Researcher: What surface of the target does the binder cover?

Modeller: A largely nonpolar stretch of helix and its neighbouring loops, bordered by acidic side chains, on a bacterial limonene-1,2-epoxide hydrolase. The 67-residue minibinder lays two helices across it. Every structure and binding outcome here comes from computation rather than measurement.

Researcher: The target sequence is: MDADQIIRTFCEHWNRSDVDAIVDSFTDDALYHNIPMEPCQGKDAIRAFIGGMFGGMAKSVHFEIKHQVVNRLVVMNERIDTLVLQDREVRLPVCGIFELTEGGKISAWRDYFDLAQFTGQ

The starting binder, our first reference, is: MKKTKKEKKREKQLKELKKSFKKLKKFAKDFLDEMIKKGKDKKEIKKVRKAFSKFFFLFYIMIARLQ

The predicted pose of the binder on its target:
Amino acid sequence: MDADQIIRTFCEHWNRSDVDAIVDSFTDDALYHNIPMEPCQGKDAIRAFIGGMFGGMAKSVHFEIKHQVVNRLVVMNERIDTLVLQDREVRLPVCGIFELTEGGKISAWRDYFDLAQFTGQ
Amino acid sequence: MKKTKKEKKREKQLKELKKSFKKLKKFAKDFLDEMIKKGKDKKEIKKVRKAFSKFFFLFYIMIARLQ
């Protein structure tokens, strides 16, 4: 399994706004947690969040990986996320931690970032 | 015509944010309605409501910043 490539491919799903591919990358019971907010538990909640992002909040999202390191089934990256919202563009520094199953699915994803930079404070 | 350039930009941003929020509210309603029609478990529906609440919280903060 190439954990580095799995997460780079996952980021490309975001870059293409491919909601189905994003959701299909998770296990059924996965935890997606934007740390400043409450977590999303399970594929239905994850799909609602991802779909809401592209269906209401953002015109597009782009993940630029600055650094990525792998320790077996754990992948950590530093990114600049560019979110094109209806009213403005946000460039958000993010540190992400991904936990993979042996089958190469994401079982947990935590993003650490400054919420104030996203909301425009 | 009493508005400064900065005030006009803020009003435009607020208008776009409110449009975006309206689109999100419709998306969320349609999503939840579909889950109910499909007989999804109440626990899963609750988790989905929580996911959408994150966006509502973000919109309230962003709108408040511009007012």
């Amino acid at each position: 399994m190439d954990a580095d490539q799995i997460i780079r491919t996952f980021c490309e799903h975001w870059n293409r706004s491919d909601v189905d591919a994003i959701v299909d990358s998770f296990t059924d019971d996965a935890l997606y947690h934007n740390i400043p907010m409450e977590p999303c538990q399970g594929k239905d909640a994850i799909r609602a969040f991802i779909g809401g992002m592209f269906g209401g909040m953002a015109k597009s999202v782009h993940f630029e990986i600055k650094h990525q390191v792998v320790n077996r089934l754990v992948v950590m990256n530093e990114r600049i996320d560019t979110l094109v919202l209806q009213d403005r563009e946000v460039r958000l520094p993010v540190c992400g931690i991904f936990e993979l199953t042996e089958g190469g699915k994401i079982s947990a994803w935590r993003d650490y970032f400054d919420l104030a930079q996203f909301t425009g404070q | 015509m009493k508005k400064t350039k900065k005030e006009k930009k803020r009003e435009k941003q607020l208008k776009e944010l409110k449009k975006s929020f309206k689109k999100l509210k419709k998306f969320a309603k349609d999503f939840l309605d579909e889950m109910i029609k499909k007989g999804k478990d109440k626990k899963e529906i609750k988790k989905v409501r929580k996911a959408f609440s994150k966006f509502f919280f973000l919109f309230y903060i962003m709108i408040a910043r511009l007012q």

Is the binder's Arg65→Gln variant predicted to hold onto the target as well as before?

Modeller: No, far less well. Arg65, near the end of the second helix, hydrogen-bonds to the target's Thr119 backbone and rests against Gly120 and Gln121. Glutamine removes a like charge near the target's Arg88, yet yields no reliable pose. Arginine's reach may matter more than that repulsion.

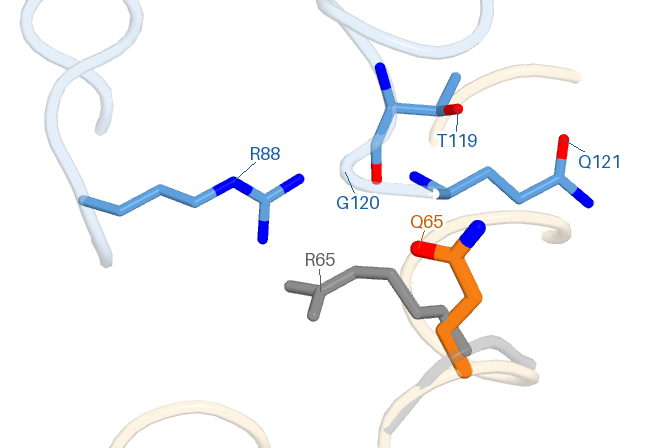
Arg65→Gln near the target's Arg88, Thr119, Gly120 and Gln121, with the old side chain gray, the new one orange and target residues blue. Only one of the repeated predictions is pictured each time, with dashes for its possible hydrogen bonds; a bond that most other predictions lack is treated as absent in the text.

Researcher: Does the Leu58→Phe variant retain less predicted affinity than the reference?

Modeller: Yes, much less. Leu58 nestles among the target's Met37, Met57 and Phe118, whereas the variant has no dependable placement. A rigid ring probably fits this hydrophobic patch poorly.

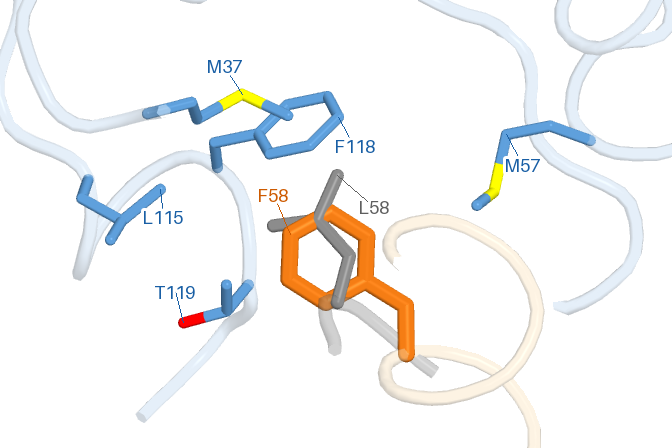
Leu58→Phe beside the target's Met37, Met57 and Phe118.

Researcher: How does Glu16→Lys alter modelled recognition of the target?

Modeller: It improves, and this becomes the reference. Glu16, on the first helix, lies against the target's Asp87; lysine touches both Asp87 and Gln86. A positive charge plausibly suits that acidic neighbour better, although no salt bridge appears.

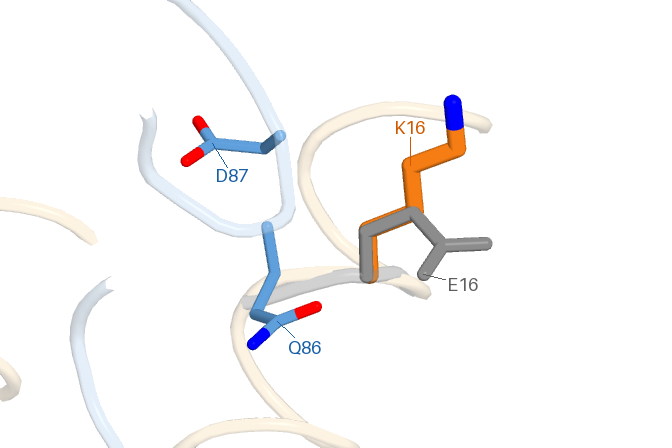
Glu16→Lys beside the target's Gln86 and Asp87.

Researcher: What's the predicted binding outcome of Lys40→Asn?

Modeller: A large reduction. From the loop between the binder's helices, Lys40 forms a salt bridge with the target's Asp44. Short, neutral asparagine cannot replace that pairing, which may be why the binding geometry becomes uncertain.

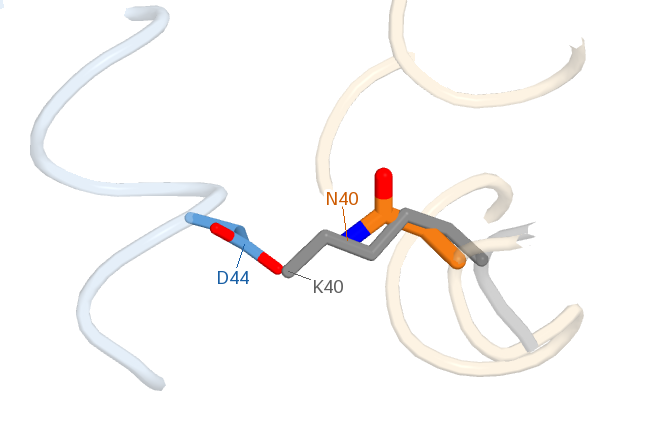
Lys40→Asn, laid onto the earlier pose, near the target's Asp44.

Researcher: If Lys16→Leu and Leu17→Val went in together, would the modelled complex be more or less stable?

Modeller: Much less stable, with no trustworthy pose. Both original residues touch the target's Asp87. One mutation removes a charge and the other brings a shorter side chain less suited to helices, but this pair cannot separate their effects.

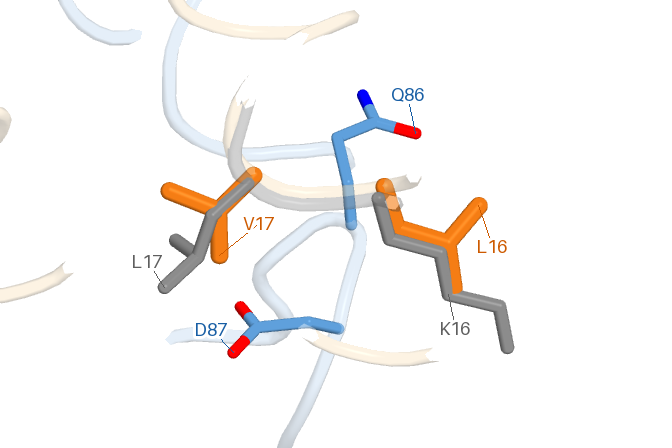
Lys16→Leu and Leu17→Val beside the target's Gln86 and Asp87.

Researcher: Is the Ala51→Met variant expected to keep its hold on the target?

Modeller: No, it holds far less well. Ala51, on the second helix, just grazes the target's Cys40, Ala45, Ala48 and Phe49. The variant docks differently, with methionine against the target's His67, Val69, Met76, Asn77 and Glu78. The original site seems to lack room for it.

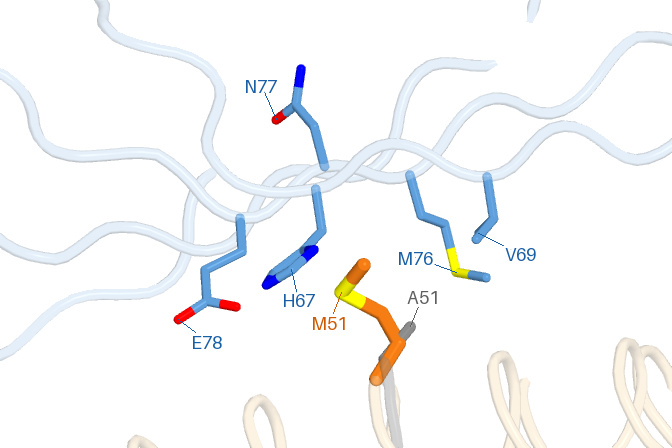
Ala51→Met, with the old binder laid onto the new pose, near the target's His67, Val69, Met76, Asn77 and Glu78.

Researcher: Does Lys23→Met leave less computed affinity than the reference has?

Modeller: Yes, far less. Lys23, on the first helix, rests on the target's Gly56, and with methionine no convincing complex emerges. That modest contact doesn't explain so large a loss.

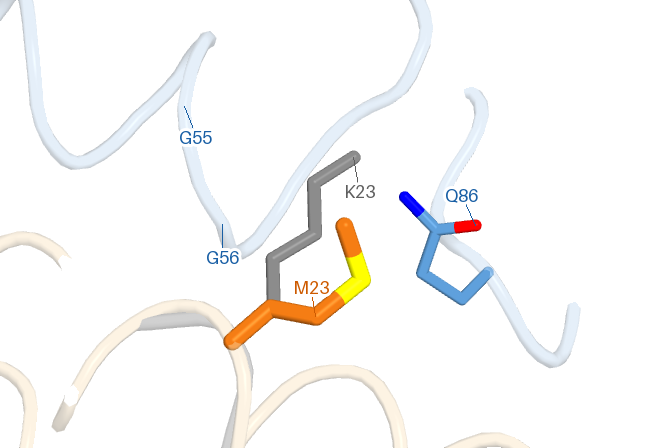
Lys23→Met, laid onto the earlier pose, near the target's Gly55, Gly56 and Gln86.

Researcher: How do Leu24→Pro and Phe59→Met together alter predicted recognition?

Modeller: It worsens sharply, and the pose is unresolved. Leu24 covers the target's Gly52, while Phe59 meets its Met57. Proline could disrupt the first helix, though losing the ring on the second may also contribute.

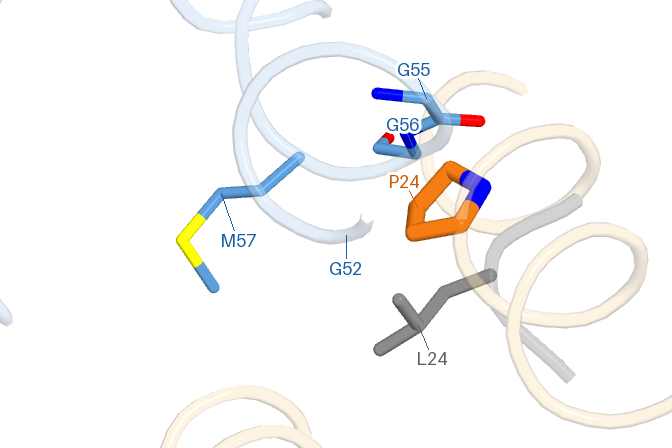
Leu24→Pro, laid onto the earlier pose, near the target's Gly52, Gly55, Gly56 and Met57.

Researcher: What's the expected binding outcome of Leu17→Asn?

Modeller: A steep reduction, without a credible pose. Although Leu17 touches the target's charged Asp87, a polar replacement doesn't help. Leucine's bulk and preference for helices may be what this position needs.

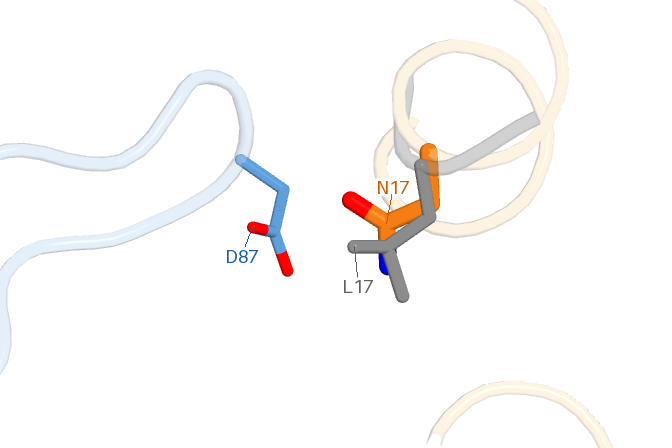
Leu17→Asn, laid onto the earlier pose, near the target's Asp87.

Researcher: With Phe59→Ile, would the predicted complex be more or less stable?

Modeller: Far less stable. Phe59 lies against the target's Met57, and the isoleucine variant cannot be placed with confidence. Aromatic rings pair well with methionine, so being hydrophobic may not be enough here.

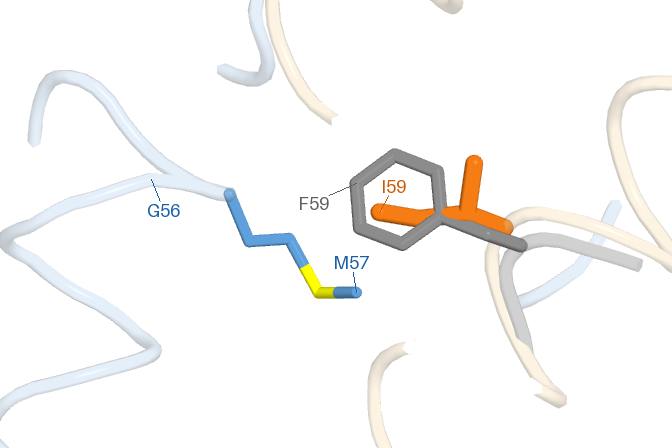
Phe59→Ile beside the target's Gly56 and Met57.

Researcher: Is a variant with Lys16→Asn and Met62→Gln predicted to hold on as well as before?

Modeller: No, much less well, and its position is uncertain. Lys16 loses its charge beside the target's Asp87, while Met62, which leans on the target's Thr119, turns polar. Either could be responsible.

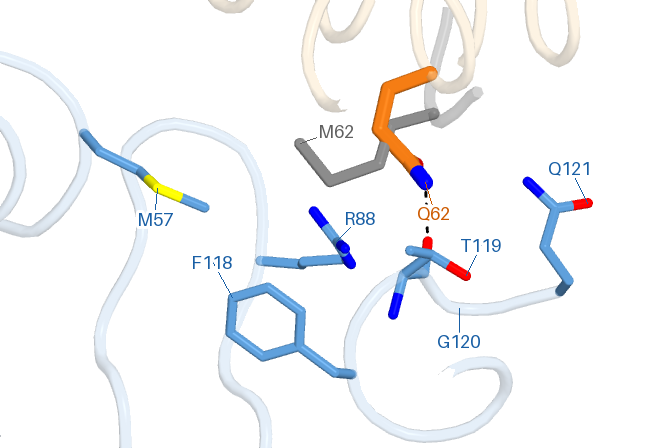
Met62→Gln near the target's Met57, Phe118 and Thr119.

Researcher: Does the Lys47→Arg variant retain less predicted affinity than the reference?

Modeller: No, it has much more, and is the new reference. Lys47, early in the second helix, only brushes the target's Gln41 and Ala45. Arginine settles against Gln41 and forms a salt bridge with the target's Asp29, probably helped by its longer reach and broad charged tip.

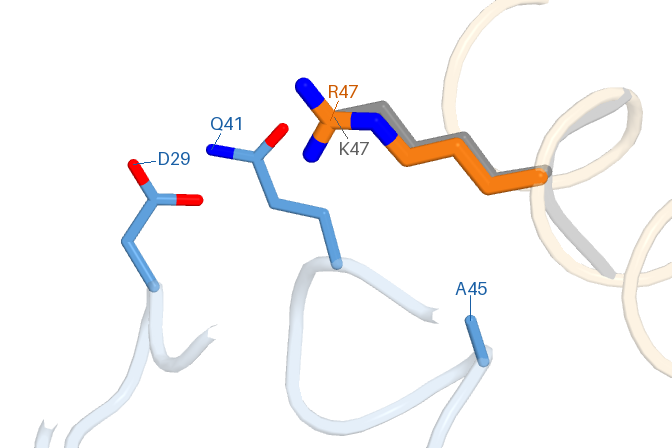
Lys47→Arg near the target's Asp29, Gln41 and Ala45.

Researcher: How does Phe31→Asn alter recognition in the model?

Modeller: It worsens greatly. Phe31, on the first helix, covers the target's Arg47 and Ala48. A small polar side chain presumably cannot replace that broad surface, and no clear docking arrangement remains.

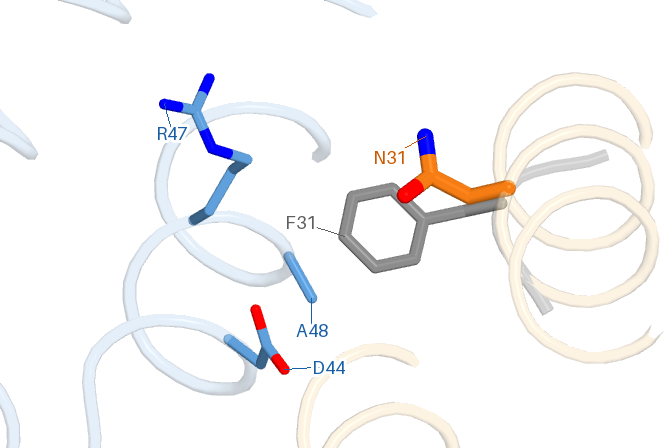
Phe31→Asn near the target's Asp44, Arg47 and Ala48.

Researcher: What's the computed binding outcome of the binder's Arg47→Leu with Lys54→Tyr?

Modeller: A large reduction. Leucine gives up the bridge to the target's Asp29 and only skims Gln41 and Ala45. Lys54, midway along the second helix, touches the target's Met37, Glu38, Pro39 and Phe49 and hydrogen-bonds to the Glu38 backbone. Tyrosine keeps Met37 and bonds to the Pro36 backbone instead. The binder's Lys50 gains a salt bridge to the target's Glu38, but Ala51 loses the target's Ala45. Neither mutation can be singled out.

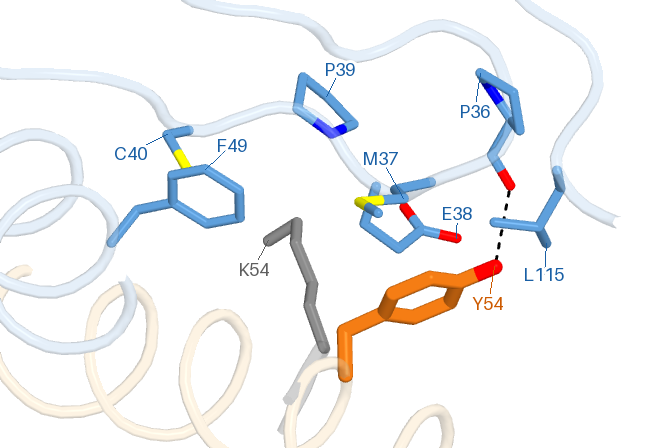
Lys54→Tyr near the target's Pro36, Met37, Glu38, Pro39 and Phe49.

Researcher: If Lys16→Leu went in alone, would the modelled complex be more or less stable?

Modeller: Much less stable. Leucine still touches the target's Gln86 and Asp87, so the contacts alone don't explain it. With lysine also beating glutamate, the likely advantage is positive charge.

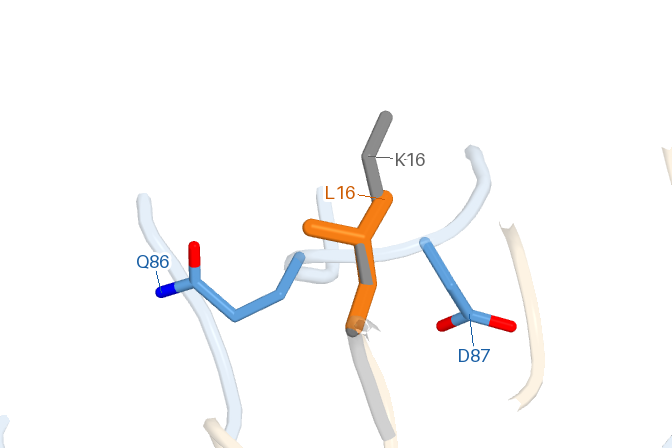
Lys16→Leu beside the target's Gln86 and Asp87.

Researcher: Is the Lys54→Gln variant predicted to hold on as well as before?

Modeller: Yes, and better, so it becomes the reference. Glutamine loses the target's Pro39 but keeps Met37, Glu38, Phe49 and the backbone hydrogen bond. A neutral amide may be easier to bury in this partly hydrophobic spot than a charge.

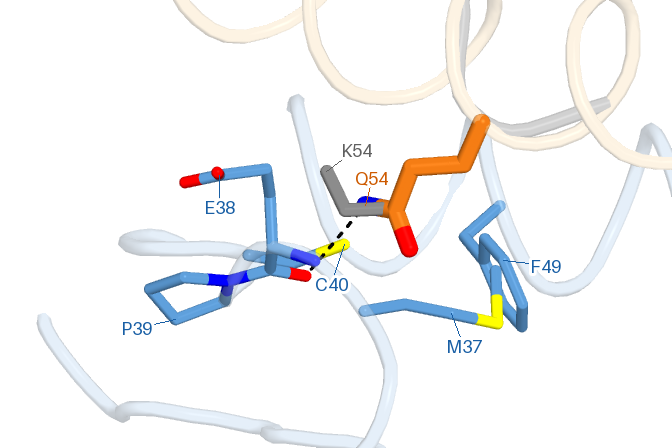
Lys54→Gln near the target's Met37, Glu38, Pro39 and Phe49.

Researcher: Does the variant with Phe31→Leu and Gln54→Glu retain less expected affinity?

Modeller: Yes, far less. Leucine keeps the target's Ala48 but loses its Arg47. Glutamate keeps the backbone bond, loses the target's Phe49 and puts a negative charge beside its Glu38. Reduced coverage and repulsion are both plausible causes.

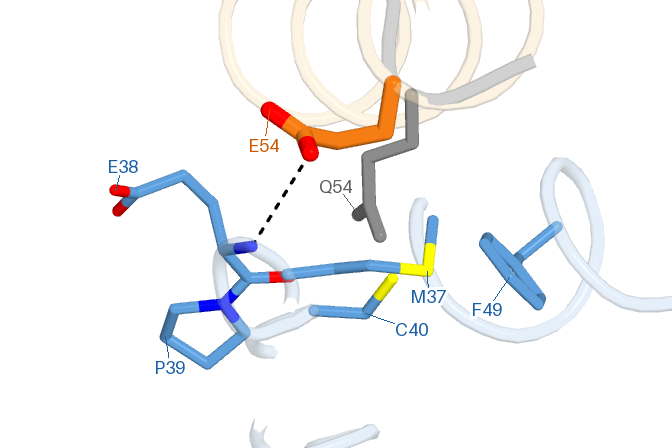
Gln54→Glu near the target's Met37, Glu38 and Phe49.

Researcher: How do Ser20→Gly and Phe55→Leu together alter predicted recognition?

Modeller: It improves, and both enter the reference. Glycine gives up serine's hydrogen bond to the target's Gly56 backbone and hardly meets Gln86. Leucine keeps phenylalanine's target partners: Phe49, Gly52, Met53 and Met57. Meanwhile the binder's Phe59 gains the target's Gly56, and Met62 gains its Met57. Smaller side chains may let the helices settle closer, but the credit belongs to the pair.

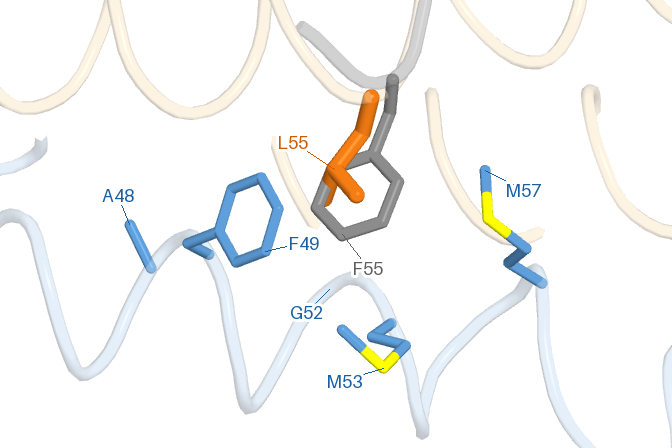
Phe55→Leu near the target's Phe49, Gly52, Met53 and Met57.

Researcher: What's the predicted binding outcome of Phe52→Tyr?

Modeller: No meaningful shift, so the reference keeps Phe52. Either ring rests on the target's Ala48 from the second helix, and the added hydroxyl appears to contribute little.

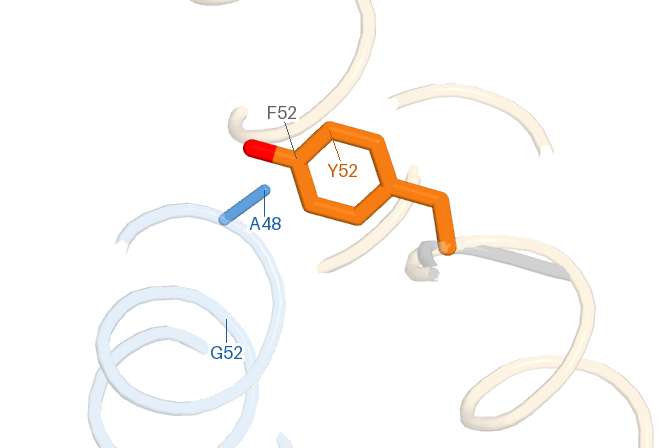
Phe52→Tyr near the target's Ala48 and Gly52.

Researcher: Which design comes out best overall?

Modeller: The one carrying Glu16→Lys, Ser20→Gly, Lys47→Arg, Lys54→Gln and Phe55→Leu. It has a confidently modelled interface and is predicted to bind far better than the start. Its sequence is: MKKTKKEKKREKQLKKLKKGFKKLKKFAKDFLDEMIKKGKDKKEIKRVRKAFSQLFFLFYIMIARLQ

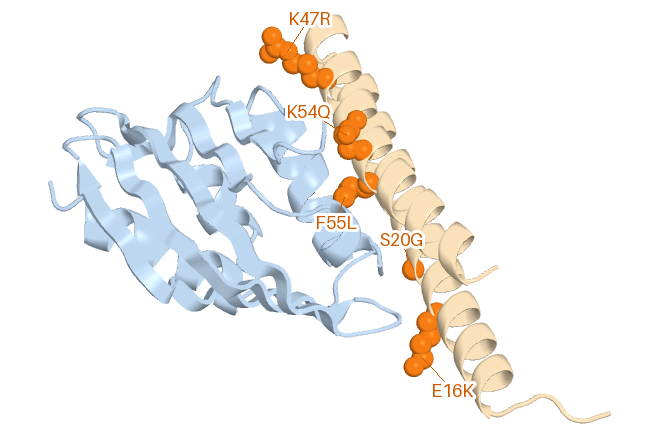
The final complex, with the target pale blue, the binder pale orange and the side chains that differ from the start as orange spheres.

Researcher: What does this target want from a binder?

Modeller: The predictions favor a closely fitted hydrophobic centre. That means binder Leu55, Leu58 and Phe59 around the target's Met57, Phe31 over its Arg47 and Ala48, and a small residue at 51. Binder position 52 accepts phenylalanine or tyrosine, 54 prefers a neutral amide bonding to the target's Glu38 backbone, and Gly20 is supported only alongside Leu55.

Around the edge, they favor positive binder residues: Lys16 near the target's Asp87, Lys40 paired with its Asp44, and Arg47 against its Gln41. That arginine's bridge to Asp29 is absent from the final model, so it may not be essential. The binder's Leu17, Lys23 and Arg65 are also best kept.

They disfavor extra bulk at binder positions 51 and 58, replacing the rings at 31 and 59, and removing the positive charge at 16, 23, 40 or 65.